# Fitting a minibinder to an ErfK/YbiS/YcfS/YnhG family protein

The target, an ErfK/YbiS/YcfS/YnhG family protein from Hyphomicrobiales: MLPAAPIQRRRSSAKLVVRALNAASQRGYLVFGPFRVPCALGRGGVKALKREGDMATPRGRFRLRGVVYNSDRGTRPRTALMLRRLRRTDGWCDTPSDRNYNRFVSLPYPKSAERLWREDAVYDIIIVLGYNDVPRIRNRGSAIFIHLARPGFLPTEGCVALRGGDLLRVLQAATRRSEIIIEI

The starting binder, 65 residues long: MKEKRIELLREIFEAAKKNGMLSEDEEFDEEEYLAGDKDSAEDLLIFFPDYAPDDFDYEEFIKEQ

Predicted starting complex, target first:
Amino acid sequence: MLPAAPIQRRRSSAKLVVRALNAASQRGYLVFGPFRVPCALGRGGVKALKREGDMATPRGRFRLRGVVYNSDRGTRPRTALMLRRLRRTDGWCDTPSDRNYNRFVSLPYPKSAERLWREDAVYDIIIVLGYNDVPRIRNRGSAIFIHLARPGFLPTEGCVALRGGDLLRVLQAATRRSEIIIEI
Amino acid sequence: MKEKRIELLREIFEAAKKNGMLSEDEEFDEEEYLAGDKDSAEDLLIFFPDYAPDDFDYEEFIKEQ
């Protein structure tokens, strides 16, 4: 029987891989370890060269930067990833010309920024993906997350959306070295 | 030189804790940053930009590693 505080092993497990049926698909599957779970994708499908506002999920390989969670509506999720508490004033700037493009900002903000504390709870848990963030390229898109799916698995504006239980499984499986691969 | 870099990252981390953005039981892991893992520094700087100095050159800081 293992000790009460077992050594956390580095996984040689499968990466996080999103597979869409084709470039126009608004749904796919996320594969990680033994799991294959449904996900919702961008209304604009999956694109290698996305632009701000095209509603597409980017194709590529992206780091899991960390987790934002709403402590007002849920318990702190268990994960090896960096955890940030969501504040009611948290925004994410999506103005391509702004010095804070594709970054956290405090609301109110003088440029366009998405409010992260939402009433509909889809951002109660967010995994921030390393898309177009180091370096940033104006107008190549912003605010690409893994978040909670809306009822009916409605298409996103470019994020990857999961059912709550599946998102928690991803958080438990992820390490500080984890990446997501989004492919067709 | 690396000590100044780590101290800056620690200051950002501790400011985030003081302001309730990180849980009080989160601990700054120096070994994460001593190993020269620029991804970890990037994660921290992306997550807590408000606590970096105003004249901080994020891009140059990352490139120097």

The target site spans the strand segments R63–Y69, M82–R85 and R103–V105 and their neighbouring loops. It is rich in arginine, with nonpolar patches at M82, F104, V128 and V134. The starting binder meets it mainly through helix 3 and a loop around binder residue 21. All structures and outcomes here are computed, not measured.

Each mutant is built from and compared with the incumbent, the best design so far. Substituted residues always belong to the binder, and the partners they contact belong to the target.

## Helix 3 and the loop beside target R85

Problem 1. In helix 3, D39 packs against target R63 and forms a salt bridge with it, while Y51 grazes R87. Should we expect D39L with Y51F to leave binding intact, or change it?

Solution. Change it, for the worse, the prediction says, so the starting design stays. L39 still lies against R63, and F51 has no steady contact. Losing a salt bridge with nothing in return may be the cost, though neither substitution is tested alone.

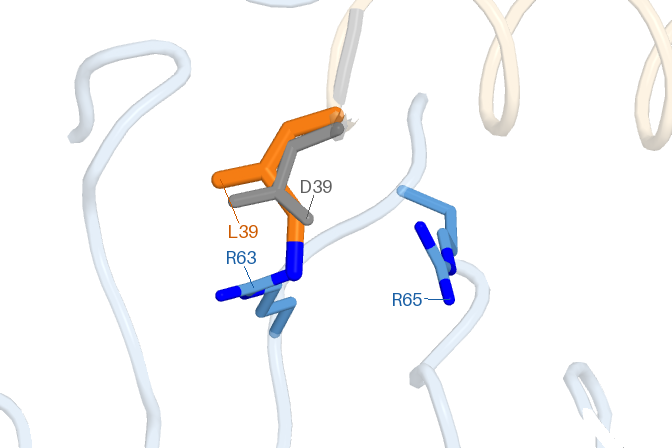
D39L beside target R63 and R65, with the old side chain gray, the new one orange and target residues blue, as in all close-ups. These views use one predicted model apiece and draw its polar contacts as dashes; the text follows the consensus of the predictions, so the two can differ.

Problem 2. D39 pairs with target R63, and P49, also in helix 3, rests on F104. Does D39K with P49Y give the target a stronger partner than the incumbent?

Solution. Yes, a stronger predicted partner, and both substitutions carry forward. Y49 hydrogen-bonds to N100 and packs on N100 and R103, while binder D50 gains a salt bridge to R84. K39 touches R63 without pairing with it, so that salt bridge is dispensable here. Tyrosine's longer reach plausibly compensates.

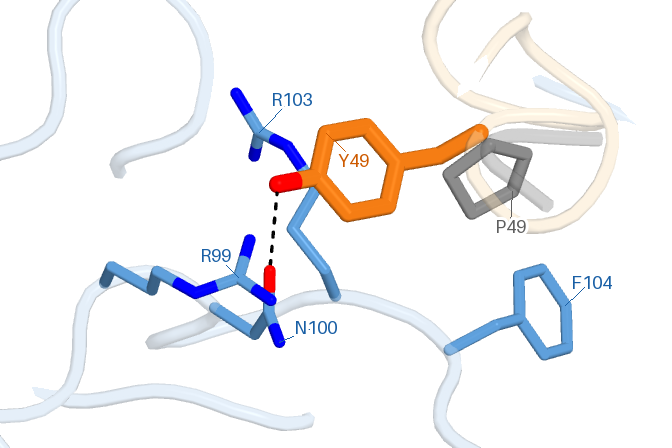
P49Y with target R99, N100, R103 and F104.

Problem 3. In the loop, M21 packs on target R84 and R87 and makes a backbone-to-backbone hydrogen bond with R85. S23 has no steady partner. Any binding penalty from M21A with S23D?

Solution. None; the prediction is a bonus, and this mutant becomes the incumbent. A21 keeps the backbone bond, and D23 forms salt bridges with R76 and R85. Placing a carboxylate between arginines probably outweighs the lost methionine packing.

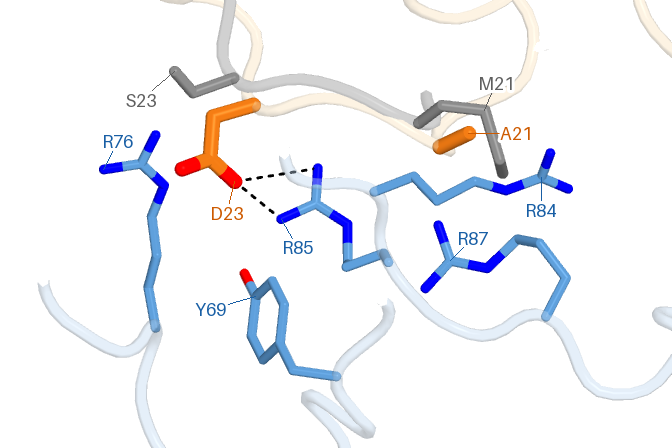
M21A and S23D among target Y69, R76, R84, R85 and R87.

Problem 4. Loop residue L22 has a backbone hydrogen bond to target R85, and I46 in helix 3 packs on R65 and V134. Should we expect L22Y with I46Y to preserve binding, or change it?

Solution. Change it, much for the worse in the model, and the incumbent holds. Y22 loses the bond and only brushes L83. Y46 reaches R65, W92, R103, D133 and the backbone of N102, but binder E42 loses its hold on R65. The rings may displace their neighbours, so a longer reach need not mean a better fit.

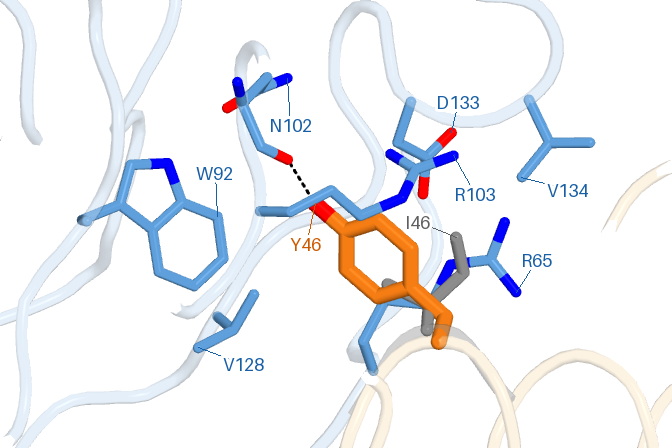
I46Y amid target R65, W92, N102, R103, V128, D133 and V134.

Problem 5. Along helix 3, E42 and I46 pack on target R65 and V134, E42 pairs with R65, and D43 pairs with R63 and R65. F47 covers R65–V68, M82–R84, F104 and V128. Do E42I, D43E, I46T and F47L make a stronger partner?

Solution. Yes, a stronger one by prediction, and all four carry forward. I42, E43 and T46 pack on R65, and T46 also meets V128. L47 sits on G66 and M82–R84, keeping the backbone hydrogen bond to R84. Target R176 now forms salt bridges with binder E43 and E32 and a hydrogen bond with S40. Smaller side chains at 46 and 47 may let the helix settle differently, but no single substitution can take the credit.

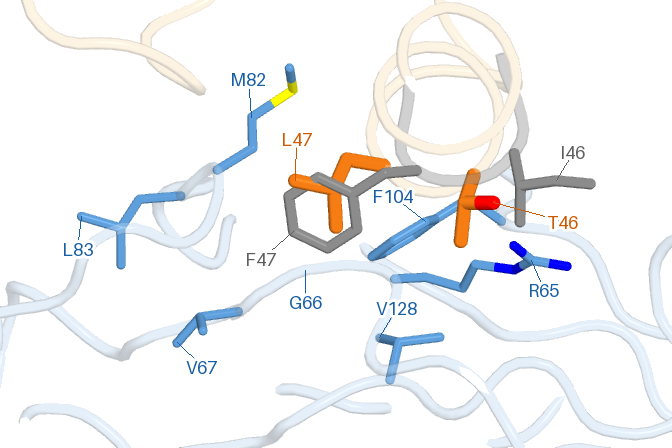
F47L and I46T against target R65, G66, V67, M82, L83, F104 and V128.

## The rim around target R76, R87 and R176

Problem 6. Loop residue E26 forms a salt bridge with target R76, and L44 in helix 3 packs on M82. Any binding penalty from E26I with L44M?

Solution. None predicted, and no bonus either, so the incumbent stays. I26 and M44 barely reach their partners. Binder D23 adds contacts with Y69 and R76, which may make up for the missing acid.

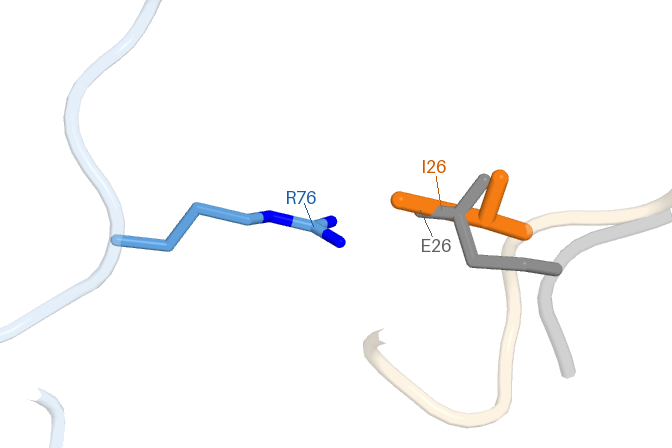
E26I next to target R76.

Problem 7. Y49 hydrogen-bonds to target N100 and packs on N100 and R103, while Y51 skims R84 and R87. Should we expect Y49F with Y51F to leave binding intact, or change it?

Solution. Leave it intact, as modelled, and neither is adopted. F49 keeps the packing, F51 settles against R84 and R87, and binder D50 pairs with R87. The hydroxyl at 49 seems expendable here, although those gains could mask its loss.

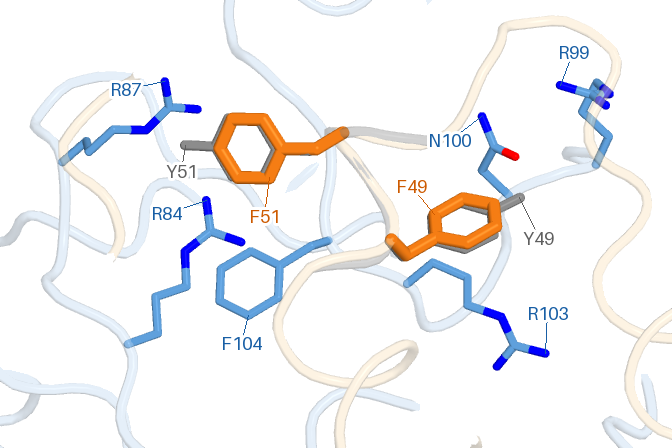
Y49F and Y51F with target R84, R87, N100 and R103.

Problem 8. E32 in helix 2 pairs with target R176, and Y51 lightly touches R84 and R87. Does E32L with Y51F give the target a stronger partner?

Solution. No, an equivalent one in the prediction, and the incumbent remains. L32 hardly meets R176, and binder S40 loses its hydrogen bond there. F51 again packs on R84 and R87, so gains on one side may offset losses on the other.

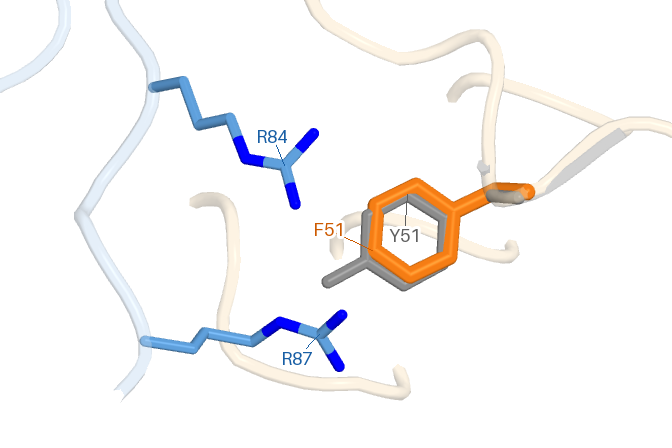
Y51F beside target R84 and R87.

Problem 9. E26 pairs with target R76, and L44 lies against M82. Any binding penalty from E26D with L44M?

Solution. No computed penalty, and no bonus, so nothing is carried forward. D26 keeps the salt bridge and M44 keeps the packing. Since isoleucine also passes at 26, that position appears permissive.

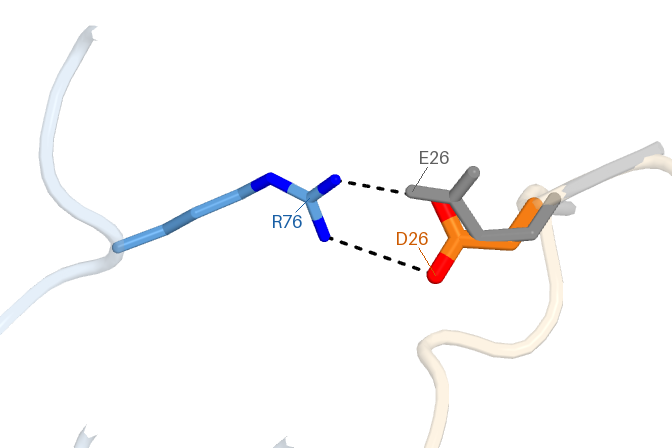
E26D next to target R76.

Problem 10. The backbone of loop residue G20 bonds to target R85. E32 and E43 pair with R176, E43 also packs on R65 and R176, and E59 in helix 4 pairs with R103 and R136. Should we expect G20L, E32A, E43D and E59M to preserve binding, or change it?

Solution. Change it, for the worse by prediction, so the incumbent stays. L20 keeps the backbone bond, but A32 has no steady partner, the shorter D43 contacts only R65, and M59 just grazes R103. Giving up all these salt bridges together is the likely cost.

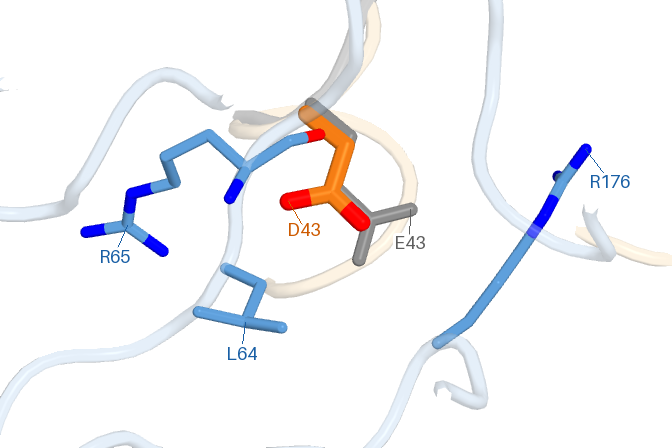
E43D with target L64, R65 and R176.

## The face from target M82 to R103

Problem 11. L47 packs on target G66 and M82–R84, and Y49 meets N100 and R103. Loop residue A52 has no steady contact, and Y58 in helix 4 rests on R103 and V134. Do L47N, Y49F, A52P and Y58F make a stronger partner?

Solution. No, a far weaker predicted one, and it is dropped. The model finds no reliable placement, so contacts cannot explain the result. Putting a polar amide in leucine's nonpolar seat is one suspect, and proline constraining the loop is another.

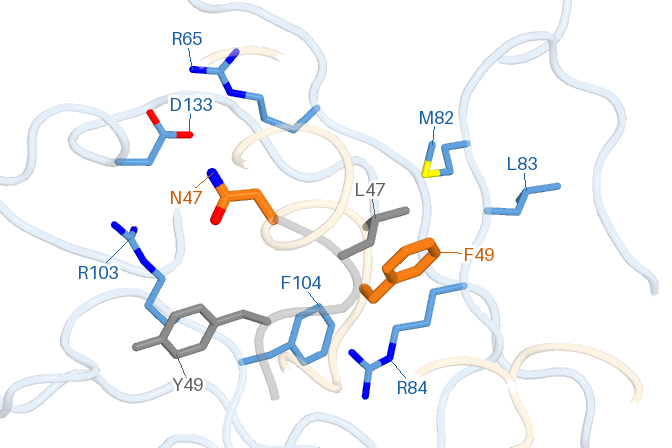
L47N and Y49F, laid onto the incumbent's pose, near target M82, L83, R84, R103 and F104.

Problem 12. G20 bonds to target R85 through its backbone, Y33 in helix 2 brushes M82, and S40 hydrogen-bonds to R176. D50 pairs with R84 and packs on F104 and V105, close to the like-charged D90. Any binding penalty from G20W, Y33V, S40Y and D50M?

Solution. Yes, a large predicted penalty, and the incumbent holds. The binder's position becomes uncertain. Large rings replacing small residues, the lost acid at 50 or disturbed packing within the binder could each be responsible.

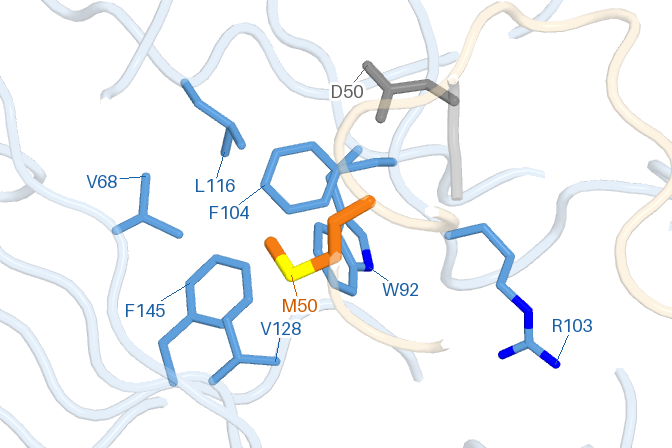
D50M, laid onto the incumbent's pose, near target V68, W92, R103, F104 and V128.

Problem 13. Y49 engages target N100 and R103, and loop residue F56 makes a backbone hydrogen bond to R99. Should we expect Y49F with F56Y to leave binding intact, or change it?

Solution. Change it, greatly for the worse in the model, and neither is kept. The binder shifts, F49 moves onto F104, and Y56 has no steady contact. Because Y49F is tolerated in Problem 7, suspicion falls on F56Y, though the contacts do not show why a hydroxyl there should matter.

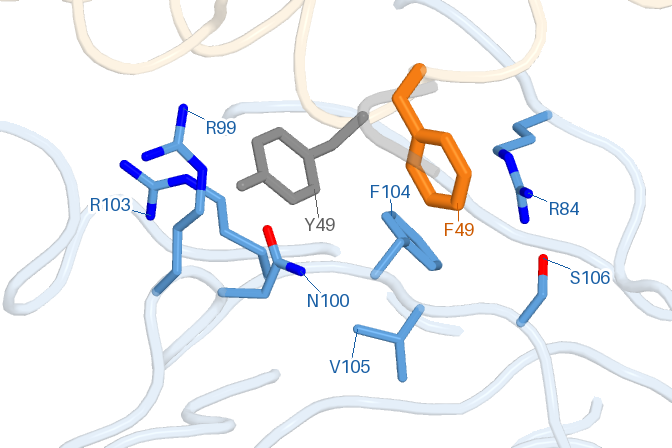
Y49F with target R99, N100, R103, F104 and V105.

Problem 14. A21 bonds backbone to backbone with target R85, and I62 in helix 4 packs on V134. Does A21N with I62V give the target a stronger partner?

Solution. No, an equivalent one as computed, so the incumbent stays. N21 keeps the backbone bond, adds hydrogen bonds to R84 and D90, and packs on R84 and R87, while V62 nearly loses V134. The effects may cancel, or the new bonds may merely replace bonds to water.

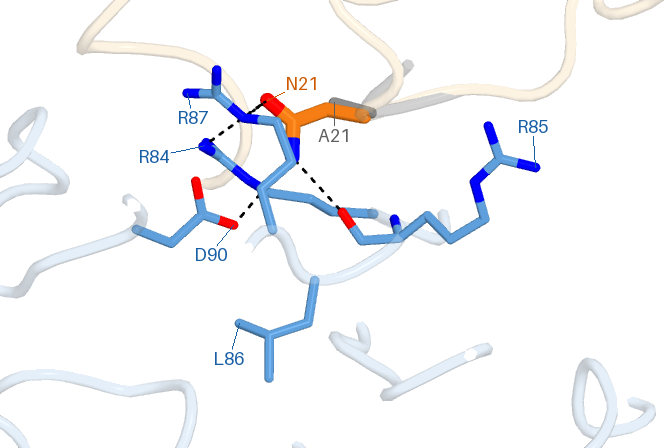
A21N among target R84, R85, L86, R87 and D90.

Problem 15. A21 bonds to the backbone of target R85, and L22 skims L83 and R85. K39 sits near the like-charged R176, and I42 packs on R65. Any binding penalty from A21Q, L22Y, K39V and I42Q?

Solution. Yes, a heavy predicted penalty, and the mutant is set aside. No trustworthy pose emerges to explain it. L22Y also appears in the much weaker mutant of Problem 4, which makes it a suspect without isolating it.

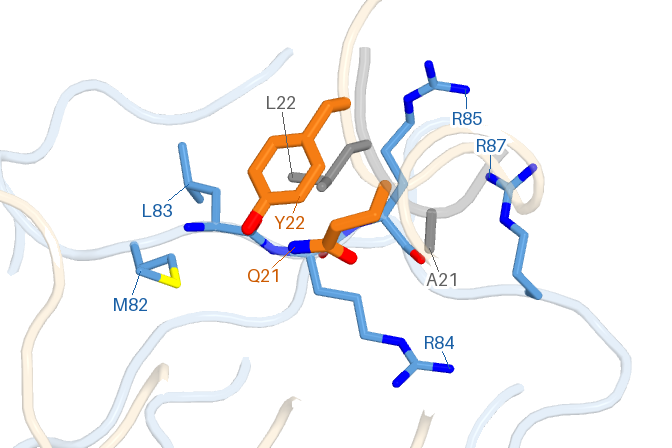
A21Q and L22Y, laid onto the incumbent's pose, beside target M82–R85 and R87.

Problem 16. L44 packs on target M82, and the backbone of F56 bonds to R99. Should we expect L44Y with F56Y to preserve binding, or change it?

Solution. Change it, far for the worse by prediction, and the incumbent remains. Y44 still packs on M82, but Y56 again loses R99, and binder S40 and I42 release R176 and R65. The repeat strengthens the case against F56Y, though bulk at 44 may contribute.

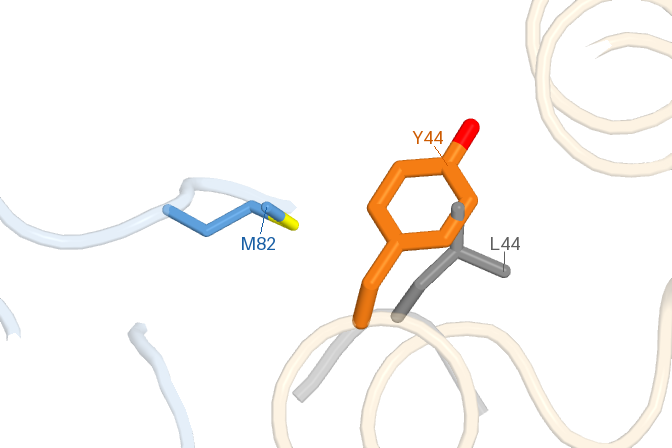
L44Y against target M82.

Problem 17. Y33 barely reaches target M82, and F48 in helix 3 packs on M82 and R84. Does Y33F with F48L make a stronger partner?

Solution. No, the prediction is an equivalent one, and neither is adopted. F33 has no steady contact, and L48 keeps M82 but loses R84. A nonpolar side chain on M82 seems sufficient at 48.

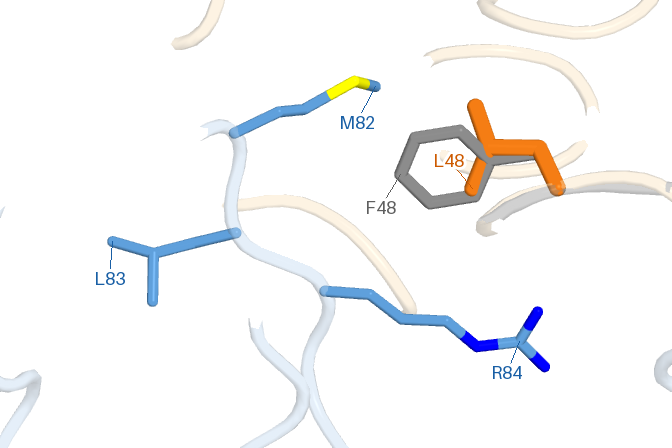
F48L with target M82, L83 and R84.

Problem 18. D23 forms salt bridges with target R76 and R85, and T46 packs on R65 and V128. Any binding penalty from D23R with T46Y?

Solution. Yes, a severe one in the model, and the incumbent stays. The complex cannot be placed with confidence. Arginine at 23 would probably repel the arginines that aspartate attracts, and tyrosine at 46 again accompanies a steep drop, perhaps through crowding.

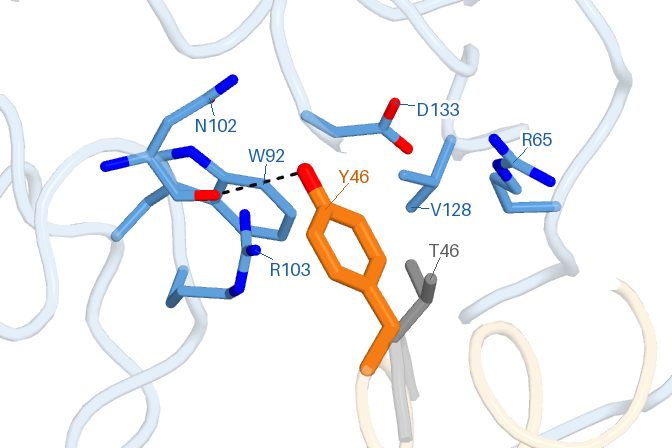
T46Y with target R65, W92, N102, R103, V128 and D133.

## What this target wants from a binder

The best design overall is the mutant of Problem 5: MKEKRIELLREIFEAAKKNGALDEDEEFDEEEYLAGDKKSAIELLTLFYDYAPDDFDYEEFIKEQ

It carries M21A, S23D, D39K, E42I, D43E, I46T, F47L and P49Y. Its predicted binding is far better than the starting design's, and its interface is modelled with confidence.

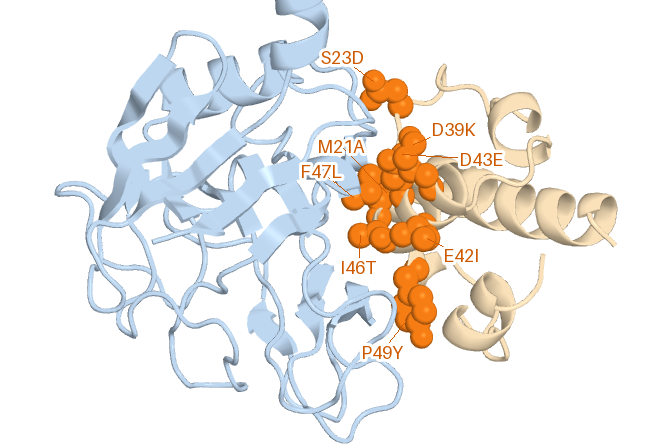
The final complex, with the target pale blue, the binder pale orange and side chains that differ from the start as orange spheres.

The predictions favor a helix 3 with modestly sized side chains at its centre: isoleucine at 42 and threonine at 46 against target R65, and leucine at 47 on G66 and M82–R84. Nonpolar residues at 44 and 48 cover M82, and an aromatic ring at 49 meets N100 and R103.

Around that centre, they favor acids that reach the target's arginines: binder D23 to R76 and R85, E43 to R176, D50 to R84, and E59 to R103 and R136. Backbone hydrogen bonds from binder 20 and 21 to R85, 47 to R84 and 56 to R99 complete the fit. Positions 26 and 51 look more forgiving.

The predictions disfavor mutants with tyrosine at 22, 46 or 56, a positive charge at 23, asparagine at 47, or several acids removed or shortened at once. Each of these substitutions comes with others, so its individual share remains an inference.